The target is YtxJ, a bacterial protein associated with the bacillithiol redox system, and the binder is a nanobody, a single antibody domain that binds mainly through three loops, CDR1 to CDR3. The site poses a mixed chemical problem. Its greasy patch, built from P34, V35 and F98 beside C33, calls for greasy partners. Around it lie positive R32, R64 and R77, negative E79 and E99, and polar H97, which call for matched charges and hydrogen bonds. A good binder must satisfy both.

Target sequence: MNWTVLEGTADLHALEAASGDRGFLVLKHSTRCPVSSQAALSLQRWEAPADTPPLFLVYVVEDRSLSLAMADRWEVRHESPQLLWWLNGKIQHHTSHFEVRGTTISAWMDQTIAPNLG

Starting binder: QVKLEESGGGLVQAGGSLRLSCAASGRTFSIGLIGWFRQTPGKERELVAAINLYRGKPHYADSVKGRFTISRDNAKSTVYLQMNSLKPEDTAVYYCAAEDVDEDLWYWGPGTQVTVSS

Modelled complex:
Amino acid sequence: MNWTVLEGTADLHALEAASGDRGFLVLKHSTRCPVSSQAALSLQRWEAPADTPPLFLVYVVEDRSLSLAMADRWEVRHESPQLLWWLNGKIQHHTSHFEVRGTTISAWMDQTIAPNLG
Amino acid sequence: QVKLEESGGGLVQAGGSLRLSCAASGRTFSIGLIGWFRQTPGKERELVAAINLYRGKPHYADSVKGRFTISRDNAKSTVYLQMNSLKPEDTAVYYCAAEDVDEDLWYWGPGTQVTVSS
């Protein structure tokens, strides 16, 4: 799947306000972390379903202040790699390290879409 | 400075066993993930086994499940990889690696050679 790299000055309130019905995914990525590099490659190669939420990437070392602001704002302990799904005003799902992969996103979508009608 | 140092590598016959150790020394830090990667010539480093120190959950590559066991010494920043039923395909340089959660950095050992003869 493809992603949009967030600039270090990105406004998280504006990102949330611009989100659509599916919310959005965030990948916290470190180019210095082998687990993070494998996770990013795995997601890049993954054939995402058409209804997959848009994915944003933050470089946790280069844009550390944005990365820590996410942890503070969303009240999710910082890890790398970390995948988060913001939906309906909050982080509905998050995972780190070895579960950061396309099958996790699929499982979240099945879990969130199947019971939820509104 | 943080240093990781592997030991326990060597030459072993197929079906045999080895135990790798990784000792951390130097400045203390908040360790997240710690474990073992391996690399063969012409290939990228691949994860072998890792353990999350605050969640305590071990993770294994599919190729080593049931044969390898990662463990830690609770009193020290030391991890072990027990490698049983070794195969020639396990021949590689094995690297210890640890995540510094506070700095979003990873530390690597220099690697130890494991050679499994048929």

Residues are numbered sequentially along each chain. Every structure and every effect on binding described here was computed; none was measured in a laboratory. Each trial altered the incumbent, the best design so far, and a change was kept only if the result was predicted to bind better.

## Trial 1: N52R and E99Q

Together, N52R and E99Q left the binder's predicted hold on the target far looser than the incumbent's, so neither was kept. N52, in CDR2, and E99, in CDR3, had each hydrogen-bonded to the target's H97. The model could not place either replacement reliably. Losing two polar links to H97 may have contributed, but the pair cannot be separated.

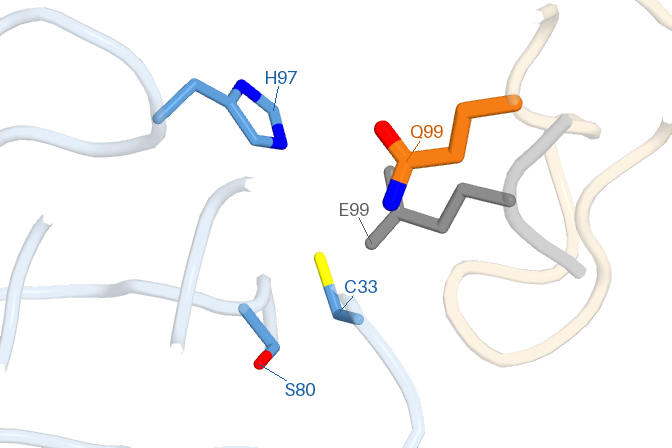
E99Q on the binder, with the old side chain in gray, the new one in orange, and the target's C33, S80 and H97 in blue. The close-ups each come from a single predicted structure, whose polar contacts are dashed; the description keeps to bonds found in a majority of the models.

## Trial 2: H59R

Here's what H59R was predicted to do to this binder: it lowered affinity by a large margin, and the incumbent stayed. H59, in CDR2, had rested its aromatic ring against the target's F98. The arginine found no dependable position in the model. It has no aromatic ring to offer F98, which probably counted against it.

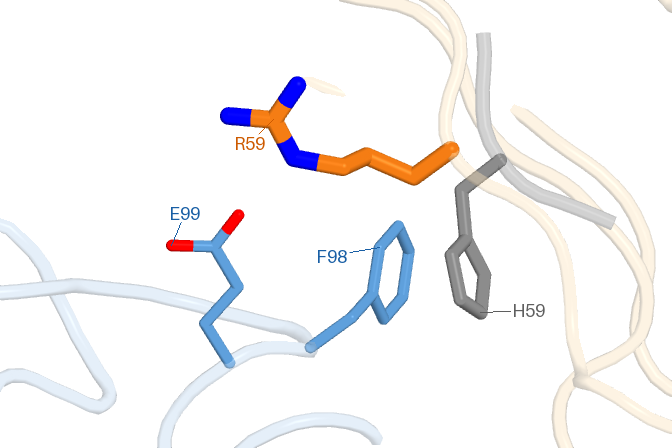
H59R on the binder, shown near the target's F98 and E99.

## Trial 3: R55F

It was through R55F that the binder was modified, and its predicted affinity for the target fell. The incumbent stayed. R55, in CDR2, had formed a salt bridge, a pairing of opposite charges, with the target's E79. Phenylalanine carries no charge, so it could not replace that link. This may be part of the cost, but the new side chain had no trustworthy placement, so the cause remains open.

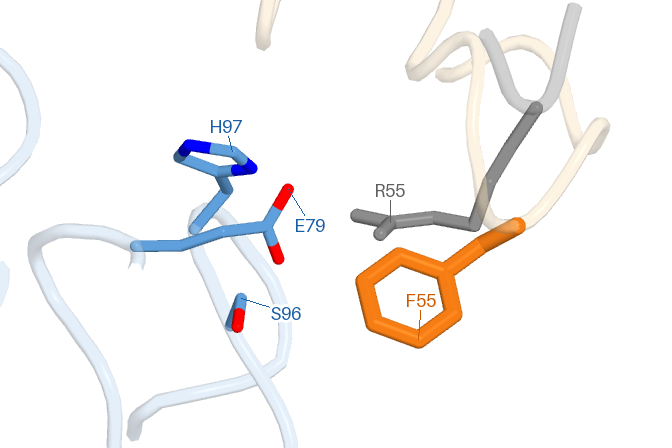
R55F on the binder, shown near the target's E79, S96 and H97.

## Trial 4: Y54R

Under Y54R, predicted binding to the target was better, and the changed design became the incumbent. Y54, in CDR2, had packed on the target's R77. R54 still packed there, although it put two positive charges close together. Elsewhere, binder L33 lost its contact with V35, and N52 lost its hydrogen bond to H97. None of this explains the gain.

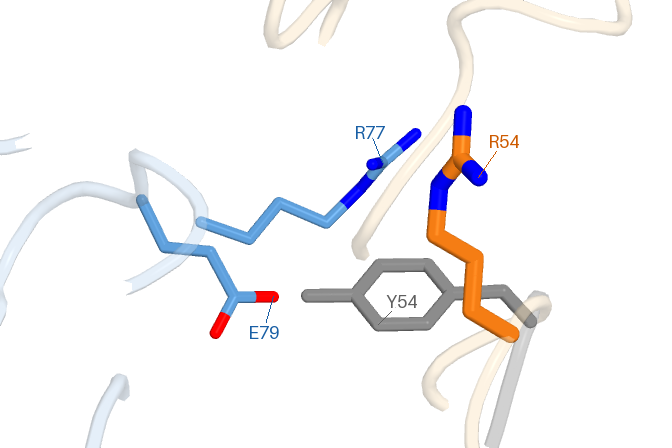
Y54R on the binder, shown near the target's R77 and E79.

## Trial 5: N52S and W106F

N52S and W106F together left the binder's predicted hold on the target tighter than the incumbent's, and both were carried forward. N52 had only grazed the target's E79 and H97, and S52 made no lasting contact. In CDR3, W106 had packed on C33 and V35; the smaller F106 packed on C33 and P34. Binder L33 regained V35, and binder E99 gained a hydrogen bond to S80. Those gains may have helped, but the two changes were not tested apart.

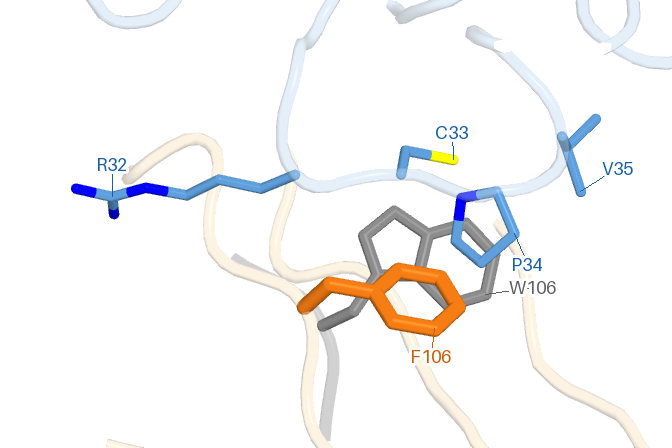
W106F on the binder, shown near the target's R32, C33, P34 and V35.

## Trial 6: H59M

Here's what H59M was predicted to do to this binder: it lowered affinity by a large margin, and the incumbent stayed. Methionine is greasy and still packed on the target's F98, as H59 had. Yet binder R55 lost a hydrogen bond to H97, and L105 lost its packing on R32. Like the arginine tried earlier, methionine lacks an aromatic ring, so the ring itself may matter here.

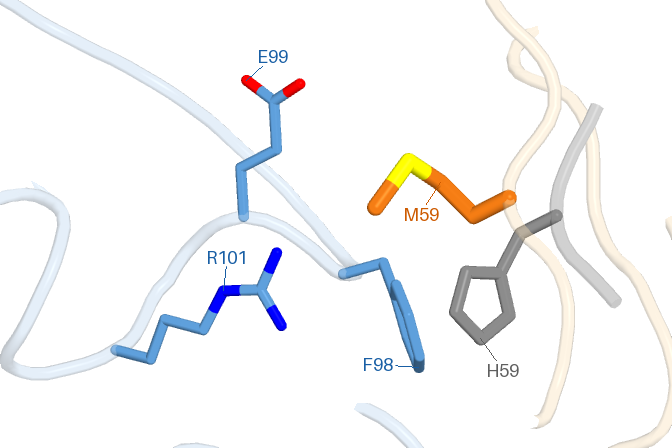
H59M on the binder, shown near the target's F98, E99 and R101.

## Trial 7: L33N

It was through L33N that the binder was modified, and its predicted affinity for the target fell sharply. The incumbent stayed. L33, in CDR1, had packed on the target's V35, H97 and F98. The model gave N33 no reliable position. Asparagine is polar, so it was probably a poor substitute for leucine against this largely greasy surface.

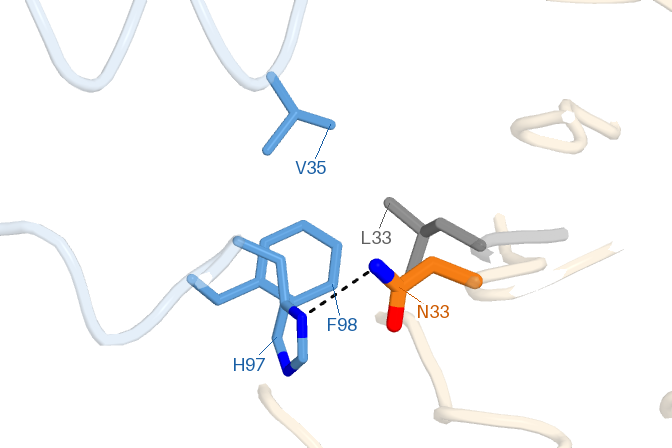
L33N on the binder, shown near the target's V35, H97 and F98.

## Trial 8: R54K and F106Q

Under R54K and F106Q together, predicted binding to the target was worse, and the incumbent stayed. R54 had by now packed on the target's R77 and formed a salt bridge with E79. K54 kept only the uneasy closeness to R77. Q106 still packed on P34 but lost C33, while binder L105 let go of R32. Either change could have done the harm, since lysine lost a charge pair and glutamine lacks phenylalanine's greasy ring.

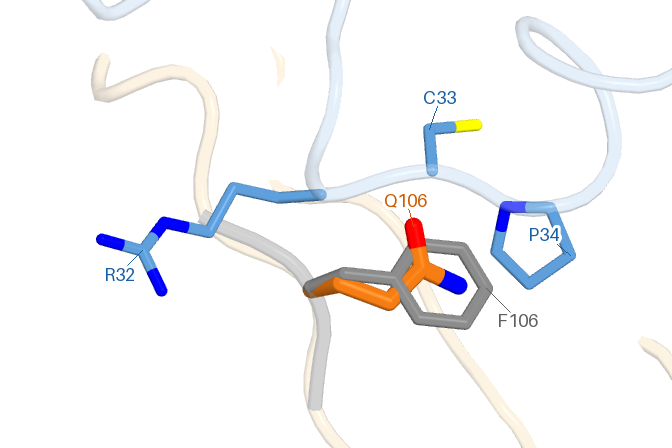
F106Q on the binder, shown near the target's R32, C33 and P34.

## Trial 9: E103Q

E103Q left the binder's predicted hold on the target about as it was, so the incumbent stayed. E103, in CDR3, had only brushed the target's R64, and Q103 did the same. Removing a negative charge beside a positive residue might be expected to hurt, but so light a contact probably contributed little.

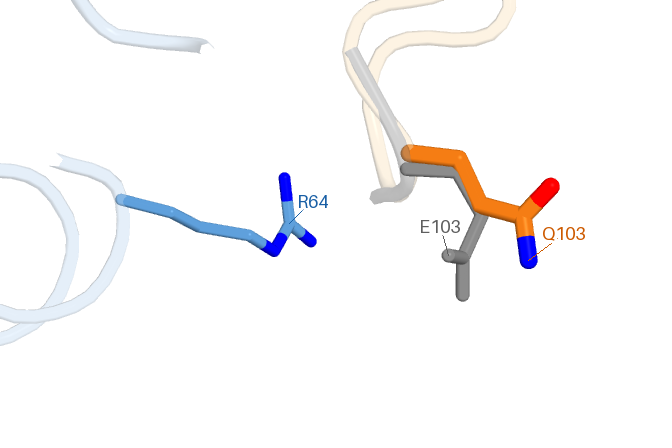
E103Q on the binder, shown near the target's R64.

## Trial 10: F106R

Here's what F106R was predicted to do to this binder: it lowered affinity by a large margin, and the incumbent stayed. F106 had packed on the target's C33 and P34. The arginine could not be placed with confidence. It replaced a greasy aromatic ring with a charged chain, which probably suited this spot poorly.

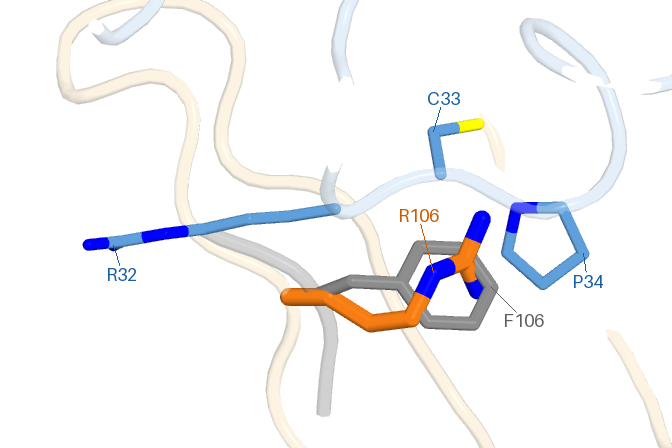
F106R on the binder, shown near the target's R32, C33 and P34.

## Trial 11: F106S

It was through F106S that the binder was modified, and its predicted affinity for the target fell sharply. The incumbent stayed. Small, polar S106 only grazed the target's R32, C33 and P34. Nearby, binder E99 packed on C33, and D104 gained hydrogen bonds to S30, through its backbone, and to S80. These evidently did not make up for the deficit, which probably reflects the lost ring.

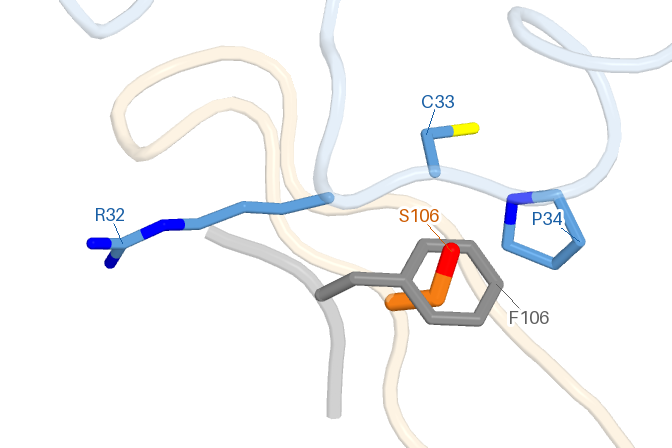
F106S on the binder, shown near the target's R32, C33 and P34.

## Trial 12: F106I

Under F106I, predicted binding to the target was worse, and the incumbent stayed. I106 still packed on the target's C33 but lost P34. Since isoleucine is greasy too, greasiness alone seems not to be enough here; the aromatic ring probably adds something.

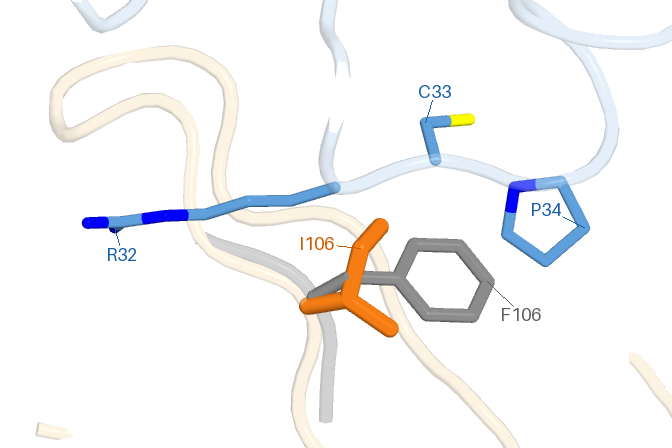
F106I on the binder, shown near the target's R32, C33 and P34.

## Trial 13: L105P

L105P left the binder's predicted hold on the target about as it was, so the incumbent stayed. L105, in CDR3, had packed on the target's R32, while P105 made no lasting contact. Binder F106 picked up R32, and E99 added packing on H97 while shifting its hydrogen bond to the backbone of S80. Against that, D104 lost its salt bridge with R64 and its packing on H78. Gains and losses may have roughly cancelled.

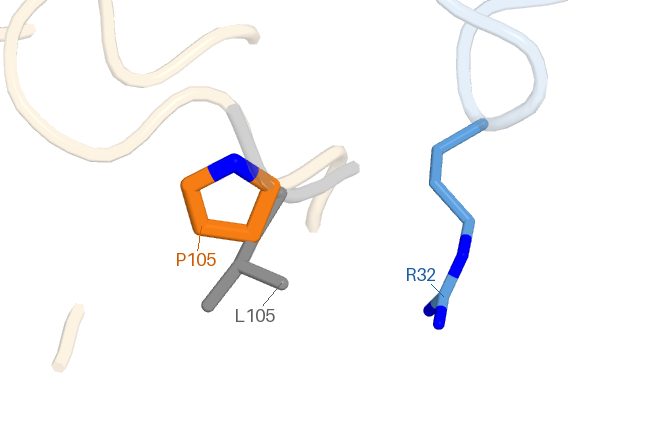
L105P on the binder, shown near the target's R32.

## Trial 14: V101P

Here's what V101P was predicted to do to this binder: it raised affinity, and the changed design became the incumbent. V101, in CDR3, had touched the target's H78 lightly; P101 lightly touched H78 and E79. Elsewhere, S30 gained a hydrogen bond to R77, and S52 both packed on H97 and hydrogen-bonded to it. However, R55 lost its hydrogen bond to H97, D104 its packing on H78, and L105 its packing on R32. These mixed shifts do not clearly explain the improvement.

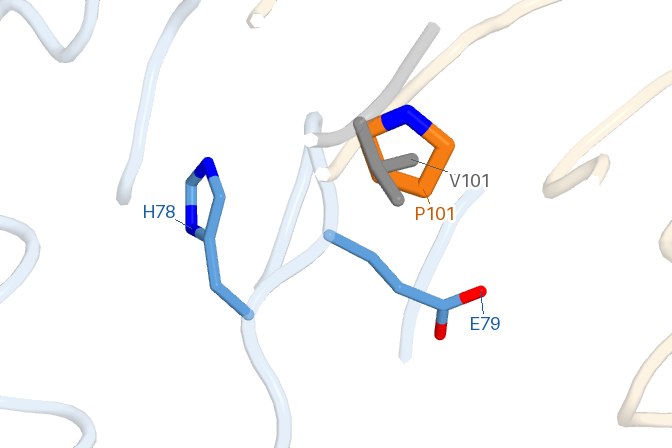
V101P on the binder, shown near the target's H78 and E79.

## Trial 15: L105E

It was through L105E that the binder was modified, and its predicted affinity for the target rose. The change was carried forward. L105 had by now only grazed the target's R32, whereas E105 formed a salt bridge with it. Opposite charges attract, which is the likely reason for the gain.

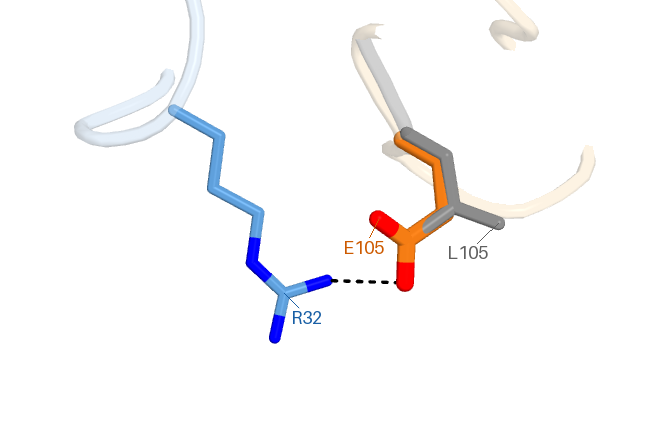
L105E on the binder, shown near the target's R32.

## Trial 16: S52R and D104A

Under S52R and D104A together, predicted binding to the target was far worse, and the incumbent stayed. R52 kept the hydrogen bond to the target's H97. In CDR3, D104 had made a salt bridge with R64, a hydrogen bond to H78, a backbone hydrogen bond to R32 and packing on V60. A104 merely packed on R64, L68 and H78. Binder K57 also lost its salt bridge with the target's E99. The missing charge at 104 is a likely factor, but this trial cannot isolate it.

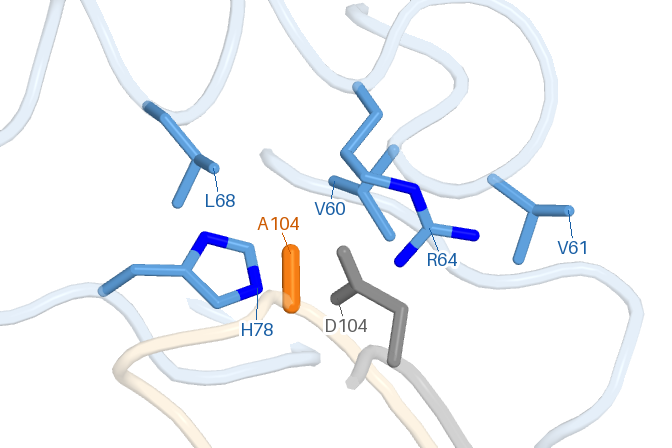
D104A on the binder, shown near the target's V60, V61, R64, L68 and H78.

## Trial 17: G32S

G32S left the binder's predicted hold on the target tighter than the incumbent's, and it was carried forward. G32, in CDR1, had brushed the target's E79 and H97, and S32 did no more. Binder E99 now hydrogen-bonded to the side chain of S80 instead of its backbone. So small a rearrangement does not really account for the gain.

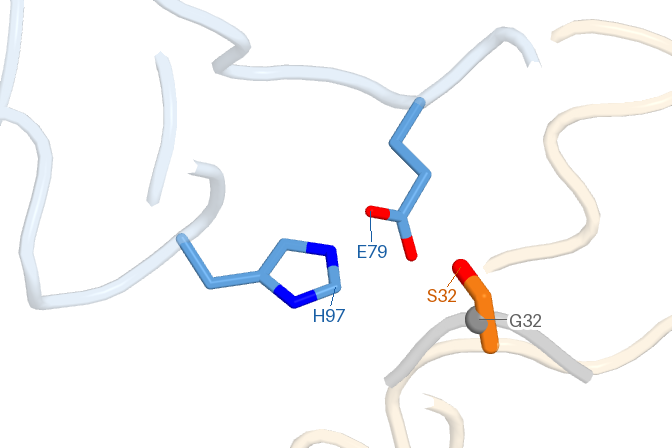
G32S on the binder, shown near the target's E79 and H97.

## Trial 18: R55M

Here's what R55M was predicted to do to this binder: it kept affinity about the same, so the incumbent stayed. R55 had by now hydrogen-bonded to the target's T95 and formed a salt bridge with its E99. M55 instead packed on S96 and E99, while binder P101 packed on E79. The new packing may have offset the lost charge pair.

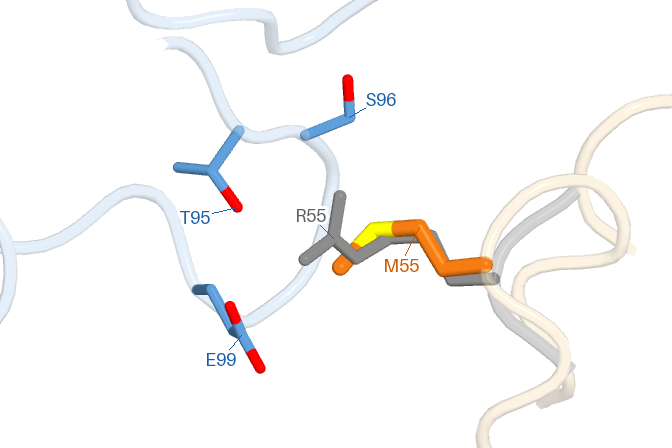
R55M on the binder, shown near the target's T95, S96 and E99.

## Trial 19: D104P

It was through D104P that the binder was modified, and its predicted affinity for the target fell sharply. The incumbent stayed. P104 packed on the target's V60, R64 and H78 but lost the salt bridge with R64 and the hydrogen bonds to R32 and H78. Binder E99 gained contacts with S80, while R54 lost its hydrogen bond to the backbone of H78. Proline has no charge to offer R64, a likely part of the cost.

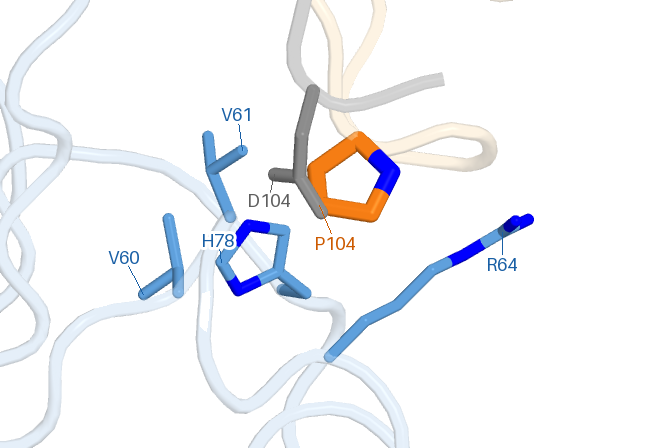
D104P on the binder, shown near the target's V60, V61, R64 and H78.

## The best design

The best design was the one from trial 17, carrying Y54R, N52S, W106F, V101P, L105E and G32S. Its predicted binding was far better than the starting binder's.

Final binder: QVKLEESGGGLVQAGGSLRLSCAASGRTFSISLIGWFRQTPGKERELVAAISLRRGKPHYADSVKGRFTISRDNAKSTVYLQMNSLKPEDTAVYYCAAEDPDEDEFYWGPGTQVTVSS

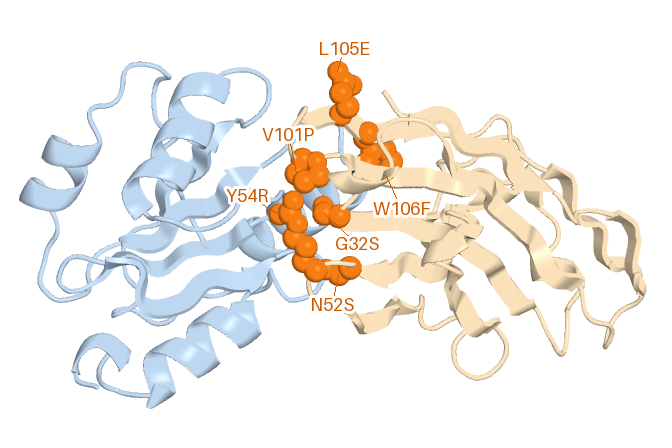
The whole final complex, with the target in pale blue, the binder in pale orange, and the side chains that differ from the start as orange spheres.

## What this target wants from a binder

The predictions favor a greasy, partly aromatic core. Position 33 should stay leucine against V35, H97 and F98, since polar asparagine fared badly. Position 59 favors histidine against F98; neither arginine nor methionine replaced it. Position 106 favors phenylalanine over isoleucine, serine or arginine. Glutamine also fared worse there, though only alongside R54K, and phenylalanine's advantage over the original tryptophan is unproven because N52S came with it.

Around that core, the predictions favor matched charges. Aspartate at 104 faces R64, and both designs that lost it fell far behind, one through D104P alone. Glutamate at 105 suits R32. Arginine at 54 improved on tyrosine and can reach E79, but whether lysine would serve is unresolved.

Some positions are more forgiving. Glutamine matched glutamate at 103, and methionine matched arginine at 55, although phenylalanine there did worse in an earlier design. Proline at 101 and serine at 32 were favored for reasons the contacts do not reveal. Above all, avoid putting polar or charged side chains against the greasy patch, or giving up the negative charge that faces R64.